# Reading mutations in a minibinder against a Dps protein

Target, a Dps family protein from Microcella (possibly one domain of it): MATVTAAPQGAKTAELTKGVAAHLTPVVIDLMALAVEGKQAHWHVRGVNFMPVHELLDALVDHAREFSDLAAERIVTLGQPLDARVATIGATTTVPAVSEGFQSTDALVAEVIAGIDATLVTLRSAIDELDEIDPVSQDLAIAITAALEKDRWFLFAHIAA

Starting binder, 82 residues: GNGEKNEEGYTKAEQKLSALMAKFVRLFNKIEESPNPSKELYEEFEETYNEMKRYMDDYNISDFFKDMYEFLKKKYEEAMAR

Predicted structure:
């Protein structure tokens, strides 16, 4: 109680970098899962608006891969490790699996949007927590959010009434 | 409304909602693919919709969920009217 000093500078720095890792790792995991599920959808979509949806799904996959790398590299740049191995992704991602096999455009787009939305929730949690921890890491999460919202907009436009 | 249930926090409620929406979509697709969907499948579908609606009604939910919710609500109403 009477202690007036904050944690030593080194301990504060370690706490900061561990905080970044804790809040960005779920983002990396969800983005990697989104890329996998998006690619599965990209291969199996059939029906109305096939070509535009096929291409939009592949663009989403490219974005998710790029952003997962940026988020993961931010963590390691700060000197922290992360675990984004296949088993870890499968066990901890909030992104749901898309349906197996060939699916209609509307069905797969809806499932992929659910995956984007799960990822956006993870991103918003990271943005909120990183506000007090590391503005540079927060800025990255904000940029990823804006990009995914644009991808979501394009996909939702294909199923909007 | 003022019985707002924020005991789980803003983000946790939305995580549950996103999972419910994904489950709803899977159940809807199973129903549409099946020539004779089981009573149990329709029951799970209805339960999932009701829980999804409860989260939309009872929690502080971000606006980006609204367009997808209205789309899924329309699909639910169409499926149950048949």
């Amino acid at each position: 109680m009477a202690t007036v000093t904050a944690a030593p500078q080194g301990a504060k720095t370690a706490e900061l970098t561990k905080g970044v890792a804790a809040h960005l790792t779920p983002v990396v995991i969800d983005l990697m899962a989104l890329a996998v599920e998006g690619k599965q959808a990209h291969w199996h979509v059939r029906g109305v608006n096939f070509m535009p949806v096929h291409e939009l799904l592949d663009a989403l996959v490219d974005h998710a891969r790029e952003f997962s790398d940026l988020a993961a590299e931010r963590i390691v740049t700060l000197g922290q490790p992360l675990d984004a191995r296949v088993a870890t992704i499968g066990a901890t991602t909030t992104v749901p699996a898309v349906s197996e096999g060939f699916q209609s455009t509307d069905a797969l787009v809806a499932e992929v949007i659910a995956g984007i939305d799960a990822t956006l929730v993870t991103l918003r949690s990271a943005i909120d927590e990183l506000d007090e921890i590391d503005p540079v890491s927060q800025d990255l999460a904000i940029a990823i959010t804006a990009a995914l919202e644009k991808d979501r907009w394009f996909l939702f436009a294909h199923i909007a009434a | 409304g003022n019985g707002e249930k924020n005991e789980e926090g803003y983000t946790k409620a939305e995580q549950k909602l996103s999972a419910l929406m994904a489950k709803f979509v899977r159940l809807f697709n199973k129903i549409e693919e099946s020539p004779n969907p089981s009573k149990e499948l329709y029951e799970e579908f209805e339960e999932t919709y009701n829980e999804m609606k409860r989260y939309m009604d009872d929690y502080n939910i971000s606006d980006f969920f609204k367009d997808m919710y209205e789309f899924l609500k329309k699909k639910y109403e169409e499926a149950m009217a048949r």

The target's site is mostly helical. Nonpolar residues such as Ala110, Ile113, Val121 and Phe156 lie among the charged Glu111, Asp117, Arg124 and Arg152, beside a loop carrying Pro96 and Gln103. The binder meets it with helices 1 and 3.

Every structure here is a prediction, and every verdict on binding is computed from those structures, not measured. Mutations are always in the binder, and each mutant is compared with the baseline, the best design so far.

## 1. Positions 25 and 30

What happens with leucine in place of Val25 and glutamate in place of Lys30? Val25 rests against the target's Ala110 and Glu111, while Lys30 has no lasting contact.

Predicted affinity decreases sharply. The model cannot place the mutant reliably, so no contacts show which mutation is responsible.

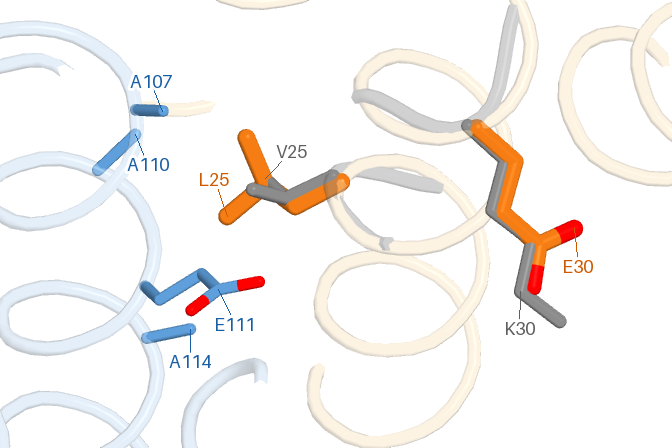
Leu25 and Glu30 overlaid on the earlier pose near target Ala110 and Glu111, with old side chains gray, new ones orange and target residues blue. The close-ups each come from a single predicted structure, whose polar contacts are dashed; the text follows the consensus of the predictions, so the two can differ.

## 2. Positions 14, 25 and 58

How does leucine in place of Val25 fare alongside glutamine in place of Glu14 and glutamate in place of Asp58? Glu14 touches the target's Val121 and forms a salt bridge with its Arg124. Asp58, in helix 2, has no regular partner.

Computed binding goes far down, and no dependable pose emerges. Neutral glutamine cannot form the salt bridge, which may contribute.

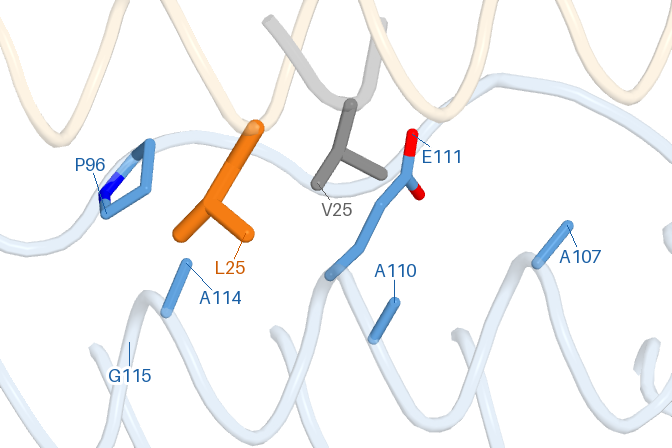
Leu25 overlaid on the earlier pose near target Ala110, Glu111 and Ala114.

## 3. Positions 18, 26 and 29

What follows from isoleucine in place of Ser18, lysine in place of Arg26 and arginine in place of Asn29? On the target, Ser18 touches Ala118, Arg26 grazes the loop and Glu111, and Asn29 contacts Ala107 and hydrogen-bonds to Glu111.

Predicted affinity increases, and this mutant becomes the baseline. Ile18 reaches the target's Pro96, Ala114, Asp117 and Ala118. Lys26 forms a salt bridge with Glu111 and a hydrogen bond to the Ala97 backbone, while Arg29 hydrogen-bonds to Gln103. Broader nonpolar packing and a firmer charge pair plausibly help, though no mutation is tested alone.

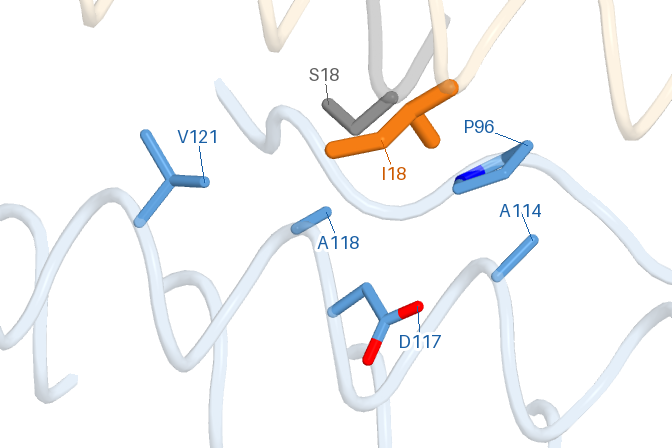
Isoleucine in place of Ser18, with target Pro96, Ala114, Asp117 and Ala118.

## 4. Positions 67 and 71

How does helix 3 respond to glutamate in place of Asp67 and tyrosine in place of Phe71? Asp67 pairs with the target's Arg152 and leans on Phe156. Phe71 meets the target's Asp106, Phe156 and Ile159.

The pair is predicted to impair binding. Glu67 keeps Phe156 but loses the salt bridge, and Tyr71 keeps only Phe156 and Ile159. Glutamate's extra carbon may carry the charge out of position.

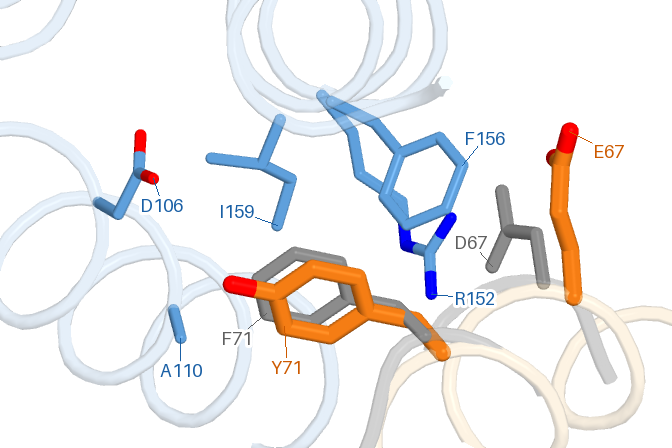
Glu67 and Tyr71 with target Arg152, Phe156 and Ile159.

## 5. Positions 68 and 71

What about glycine in place of Met68 and lysine in place of Phe71? Met68 lies against the target's Ala110, Ile113 and Phe156, and Phe71 covers the neighboring Asp106, Phe156 and Ile159.

By the model, this mutant is much less likely to bind, and its placement is uncertain. Glycine removes a side chain and tends to loosen helices, while lysine brings charge to a largely nonpolar patch. Either could be costly.

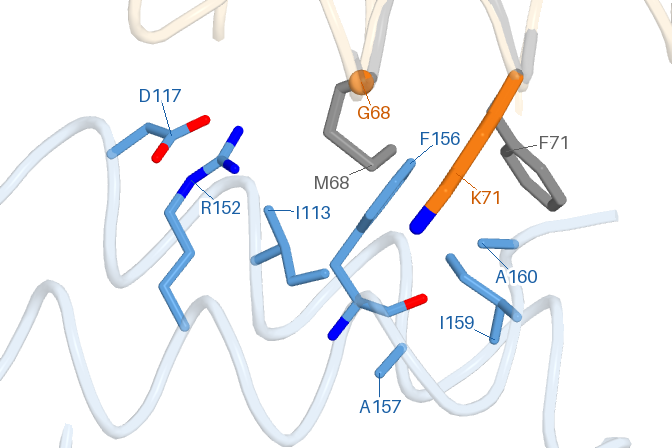
Gly68 and Lys71 overlaid on the earlier pose near target Ile113, Phe156 and Ile159.

## 6. Positions 25 and 71

What results from leucine in place of Val25 together with tyrosine in place of Phe71? Val25 currently touches the target's Ala107, Ala110 and Glu111, and Phe71 its Asp106, Phe156 and Ile159.

Computed binding goes up, and both mutations enter the baseline. Leu25 contacts Ala110 and Glu111, and Tyr71 only Ile159, so the contacts do not explain the gain. Both mutations appeared in losing mutants, suggesting that their companions or the surrounding sequence matter.

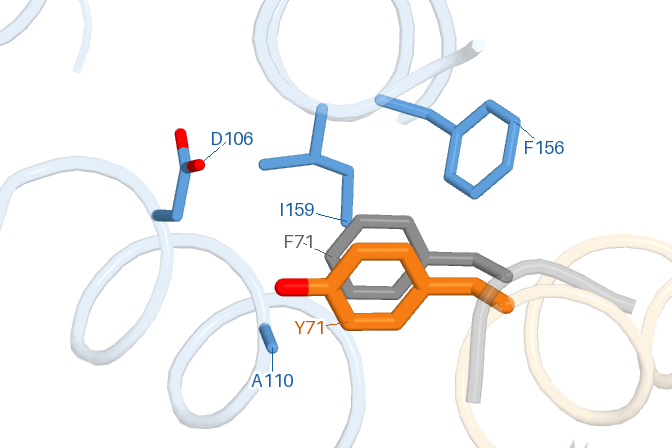
Tyrosine in place of Phe71, with target Asp106, Phe156 and Ile159.

## 7. Positions 25, 64 and 65

What is the effect of methionine in place of Leu25 and tyrosine in place of both Phe64 and Phe65? On the target, Leu25 meets Ala110 and Glu111, and Phe65 meets Asp117 and Val121. Phe64 touches Asp117 and Leu120 and makes a backbone hydrogen bond with Arg152.

The mutant is far inferior by the score. Met25 touches Ala107 and Ala110, Tyr64 hydrogen-bonds to Asp117 and Arg152, and Tyr65 keeps only Asp117. Other contacts shift too: the binder's Thr11 gains a hydrogen bond to target Arg124 as Ser62 loses one. The new polar bonds perhaps fail to repay the lost packing against Leu120 and Val121.

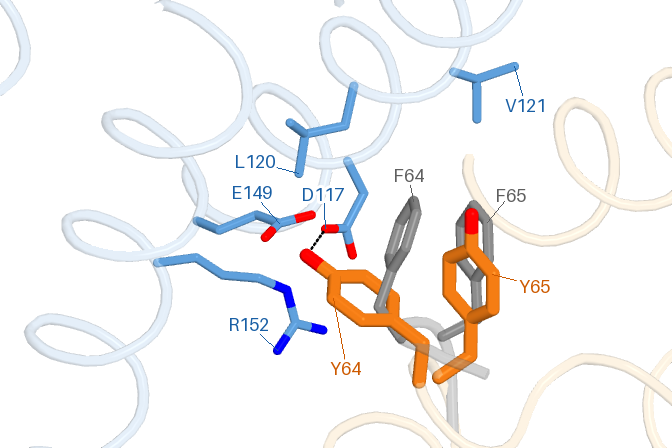
Tyr64 and Tyr65 with target Asp117, Leu120, Val121 and Arg152.

## 8. Positions 29 and 68

Where do serine in place of Arg29 and aspartate in place of Met68 lead? Arg29 hydrogen-bonds to the target's Gln103 and Glu100 backbone, while Met68 sits among its Ala110, Ile113 and Phe156.

Predicted affinity decreases greatly, with no trustworthy pose. Aspartate is the likelier cause, since burying a charge among nonpolar groups is expensive.

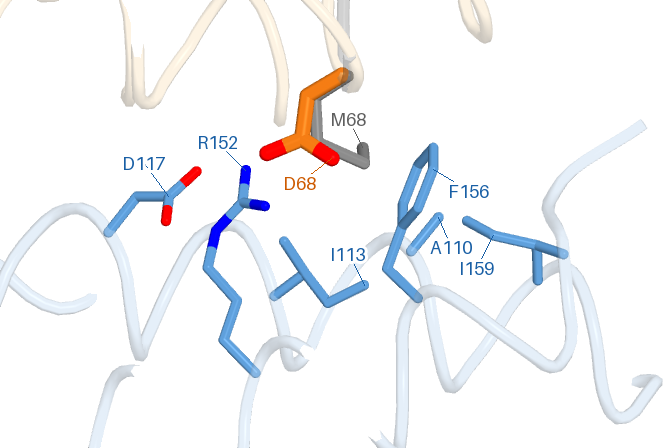
Asp68 overlaid on the earlier pose near target Ala110, Ile113 and Phe156.

## 9. Positions 14, 18 and 71

How does the binder fare with methionine in place of Glu14, serine in place of Ile18 and phenylalanine in place of Tyr71? On the target, Glu14 engages Val121 and Arg124, Ile18 spans Pro96, Ala114, Asp117 and Ala118, and Tyr71 touches Ile159.

These mutations are predicted to impair binding severely, and the pose is unresolved. Ser18 and Phe71 both worked in the starting pose, which casts suspicion on the lost charge at 14 without proving it.

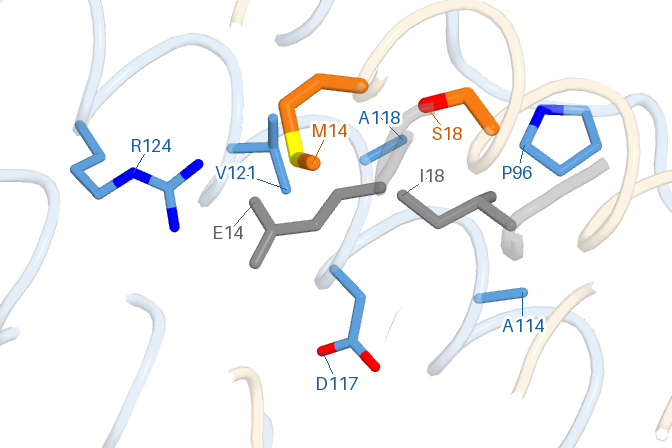
Met14 and Ser18 overlaid on the earlier pose near target Pro96, Ala118 and Arg124.

## 10. Positions 10 and 29

What comes of glutamine in place of Tyr10 and asparagine in place of Arg29? Tyr10 lies against the target's Arg124, and Arg29 bonds to its Glu100 backbone and Gln103.

This mutant is more likely to bind, by the model, and takes over as baseline. Gln10 still touches Arg124, while Asn29 only skims the target. The binder's Thr11 gains a hydrogen bond to Arg124, and its Phe64 loses contact with Leu120. A slimmer residue at 10 may let Thr11 settle, and Arg29's bonds appear dispensable.

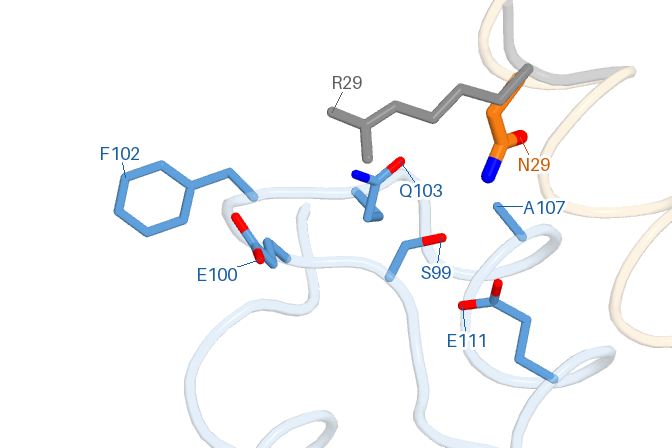
Asparagine in place of Arg29, with target Glu100, Gln103 and Glu111.

## 11. Positions 14, 26 and 29

What happens with tyrosine in place of Glu14, glutamine in place of Lys26 and histidine in place of Asn29? Glu14 pairs with the target's Arg124, Lys26 holds its Glu111 and Ala97 backbone, and Asn29 makes only glancing contact.

Computed binding goes down. Tyr14 keeps Val121, Gln26 merely brushes the target, and His29 touches Ala107 and hydrogen-bonds to Glu111. Both salt bridges disappear, as do the contacts of binder Gln10 and Thr11 with Arg124. These losses probably outweigh the added packing from Ile18 and Phe64.

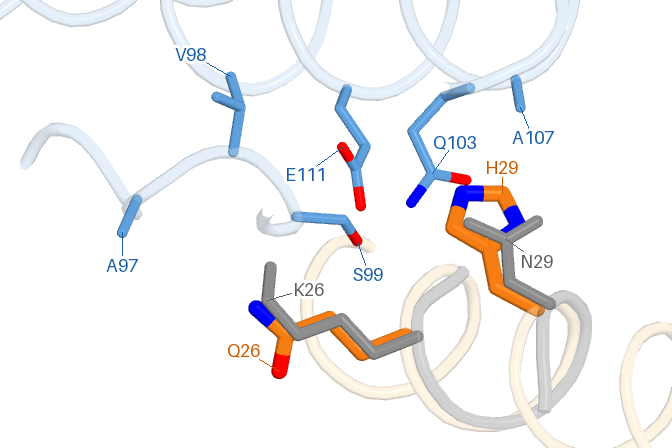
Gln26 and His29 with target Ala97, Ala107 and Glu111.

## 12. Positions 10, 14 and 18

What do serine in place of Gln10, aspartate in place of Glu14 and valine in place of Ile18 do? Gln10 and Glu14 both meet the target's Arg124, and Ile18 touches its Pro96, Asp117 and Ala118.

Predicted affinity decreases steeply, and the model finds no convincing pose. All three side chains are shortened and may no longer reach their partners, even though aspartate keeps the charge.

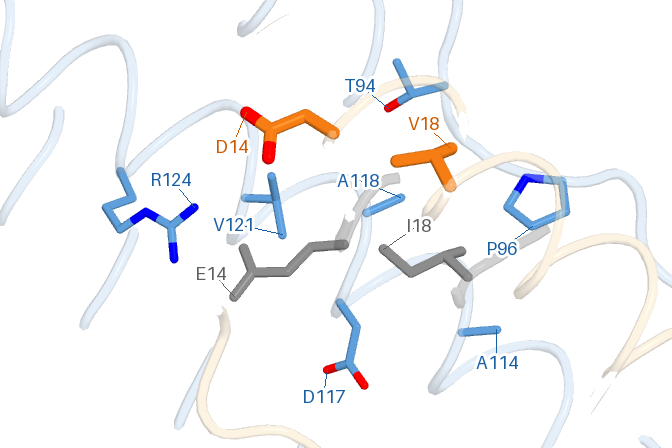
Asp14 and Val18 overlaid on the earlier pose near target Pro96, Ala118 and Arg124.

## 13. Positions 65, 71 and 74

What follows from isoleucine in place of Phe65, glutamate in place of Tyr71 and glutamine in place of Lys74? On the target, Phe65 meets Asp117 and Val121, Tyr71 meets Ile159, and Lys74 grazes Ala161.

By the score, the mutant is greatly inferior. The binder shifts: Ile65 just brushes the target's Trp153, Glu71 and Gln74 find no stable partners, and helix 1 loses contacts with Pro96, Val121 and Arg124. The two aromatic rings probably helped seat the binder.

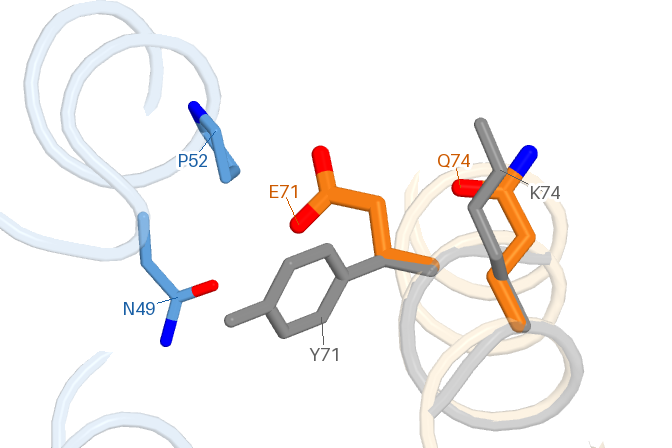
Glu71 and Gln74, with the old binder overlaid on the new pose, near target Asn49 and Pro52.

## 14. Positions 10, 25 and 71

How does the binder respond to tyrosine in place of Gln10, valine in place of Leu25 and phenylalanine in place of Tyr71, all starting residues? The current three touch the target's Arg124, Ala110 with Glu111, and Ile159, respectively.

Computed binding goes down markedly. The restored residues keep the same partners, and binder Phe64 regains target Leu120, but Thr11 and Ser62 lose their hydrogen bonds to target Arg124. That may contribute, though the contacts only partly explain so large a drop.

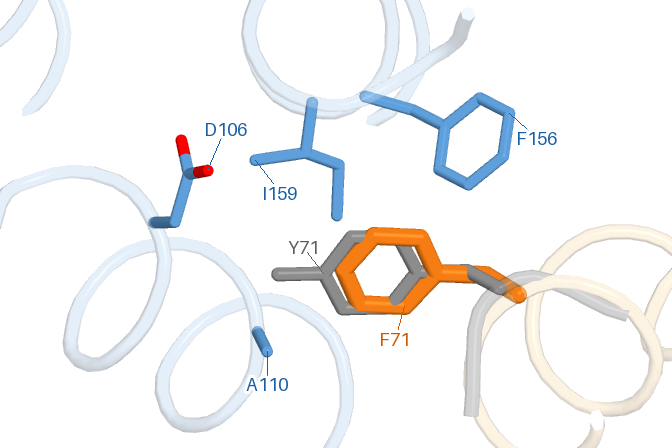
Phenylalanine in place of Tyr71, with target Phe156 and Ile159.

## 15. Positions 14, 18 and 33

What about isoleucine in place of Glu14, tyrosine in place of Ile18 and phenylalanine in place of Glu33? On the target, Glu14 engages Val121 and Arg124, Ile18 covers Pro96, Asp117 and Ala118, and Glu33 skims Gln103.

The model makes this mutant far less likely to bind and cannot settle its position. Isoleucine cannot form a salt bridge, and tyrosine may crowd the space at 18.

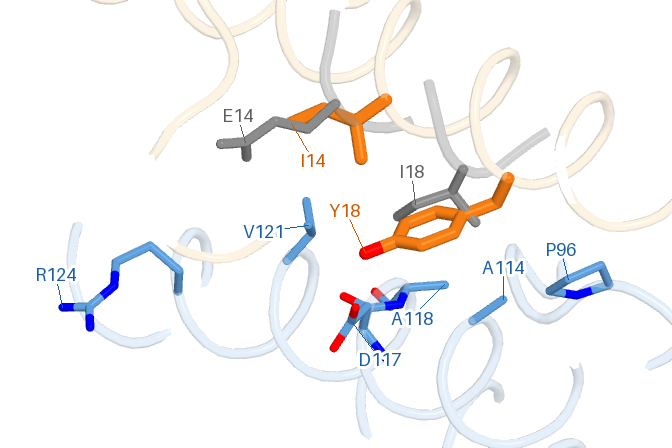
Ile14 and Tyr18 with target Pro96, Ala118, Val121 and Arg124.

## 16. Positions 14, 33 and 67

What results from histidine in place of Glu14, arginine in place of Glu33 and glutamate in place of Asp67? Glu14 and Asp67 pair with the target's Arg124 and Arg152, respectively, while Glu33 lightly touches its Gln103.

Predicted affinity decreases heavily, leaving no reliable pose. Both salt bridges are plausibly lost, since histidine is not acidic and Glu67 missed Arg152 before.

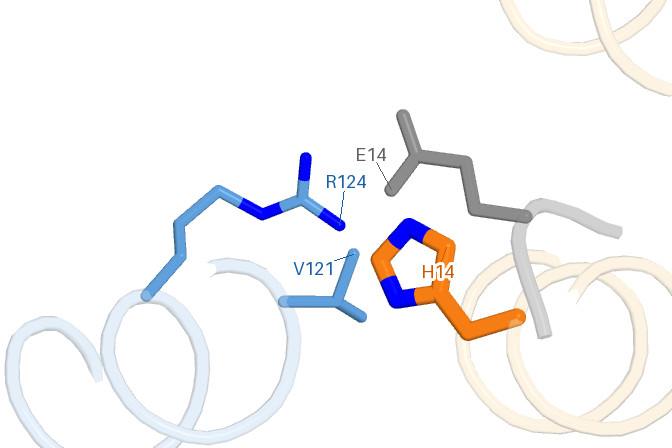
His14 overlaid on the earlier pose near target Val121 and Arg124.

## 17. Positions 25, 26 and 65

What is the effect of glutamine in place of Leu25, arginine in place of Lys26 and alanine in place of Phe65? On the target, Leu25 meets Ala110 and Glu111, Lys26 bonds to Ala97 and Glu111, and Phe65 rests on Asp117 and Val121.

The combination is predicted to impair binding badly, and no clear pose forms. The starting design tolerates Arg26, so lost nonpolar packing at 25 and 65 is the likelier cause.

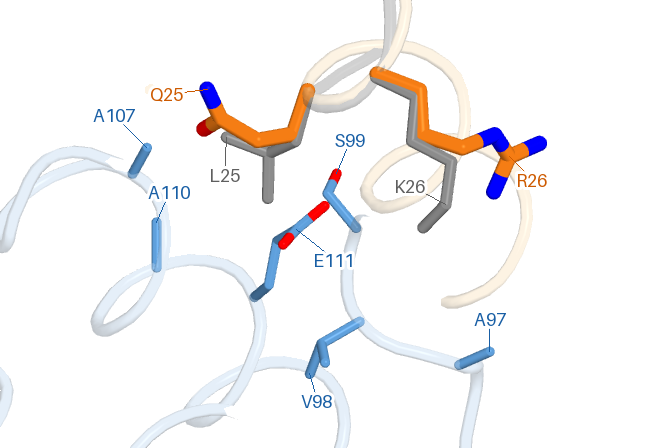
Gln25 and Arg26 overlaid on the earlier pose near target Ala97, Ala110 and Glu111.

## The best design and what the target wants

Mutant 10 is the best overall: GNGEKNEEGQTKAEQKLIALMAKFLKLFNKIEESPNPSKELYEEFEETYNEMKRYMDDYNISDFFKDMYEYLKKKYEEAMAR

It differs from the start at Gln10, Ile18, Leu25, Lys26 and Tyr71. Its predicted affinity is far higher, and its modelled interface is confident.

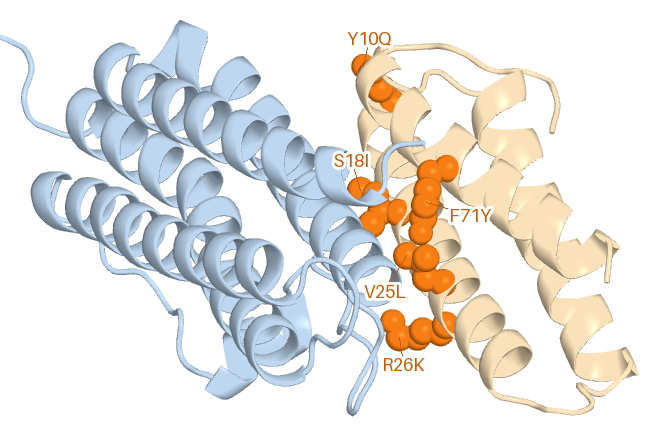
The whole complex, target pale blue and binder pale orange, with side chains that differ from the start as orange spheres.

Because the mutations come in groups, the lessons for single positions are inferences. The predictions favor a nonpolar center: binder Ile18 against the target's Pro96 and Ala118, Leu25 against Ala110, Met68 against Ile113 and Phe156, phenylalanines at 64 and 65 near Asp117 and Val121, and an aromatic ring at 71, preferably tyrosine, against Ile159.

Around that center, they favor charges of the right length: binder Glu14 for target Arg124, Asp67 for Arg152 and Lys26 for Glu111. The binder's Gln10, Thr11 and Ser62 further surround Arg124, while position 29 needs little contact.

They disfavor replacing Glu14, as every mutant that does so scores lower. They also weigh against lengthening Asp67, adding hydroxyls at 64 and 65, removing the ring at 65, and putting glycine at 68 or charge at 68 or 71.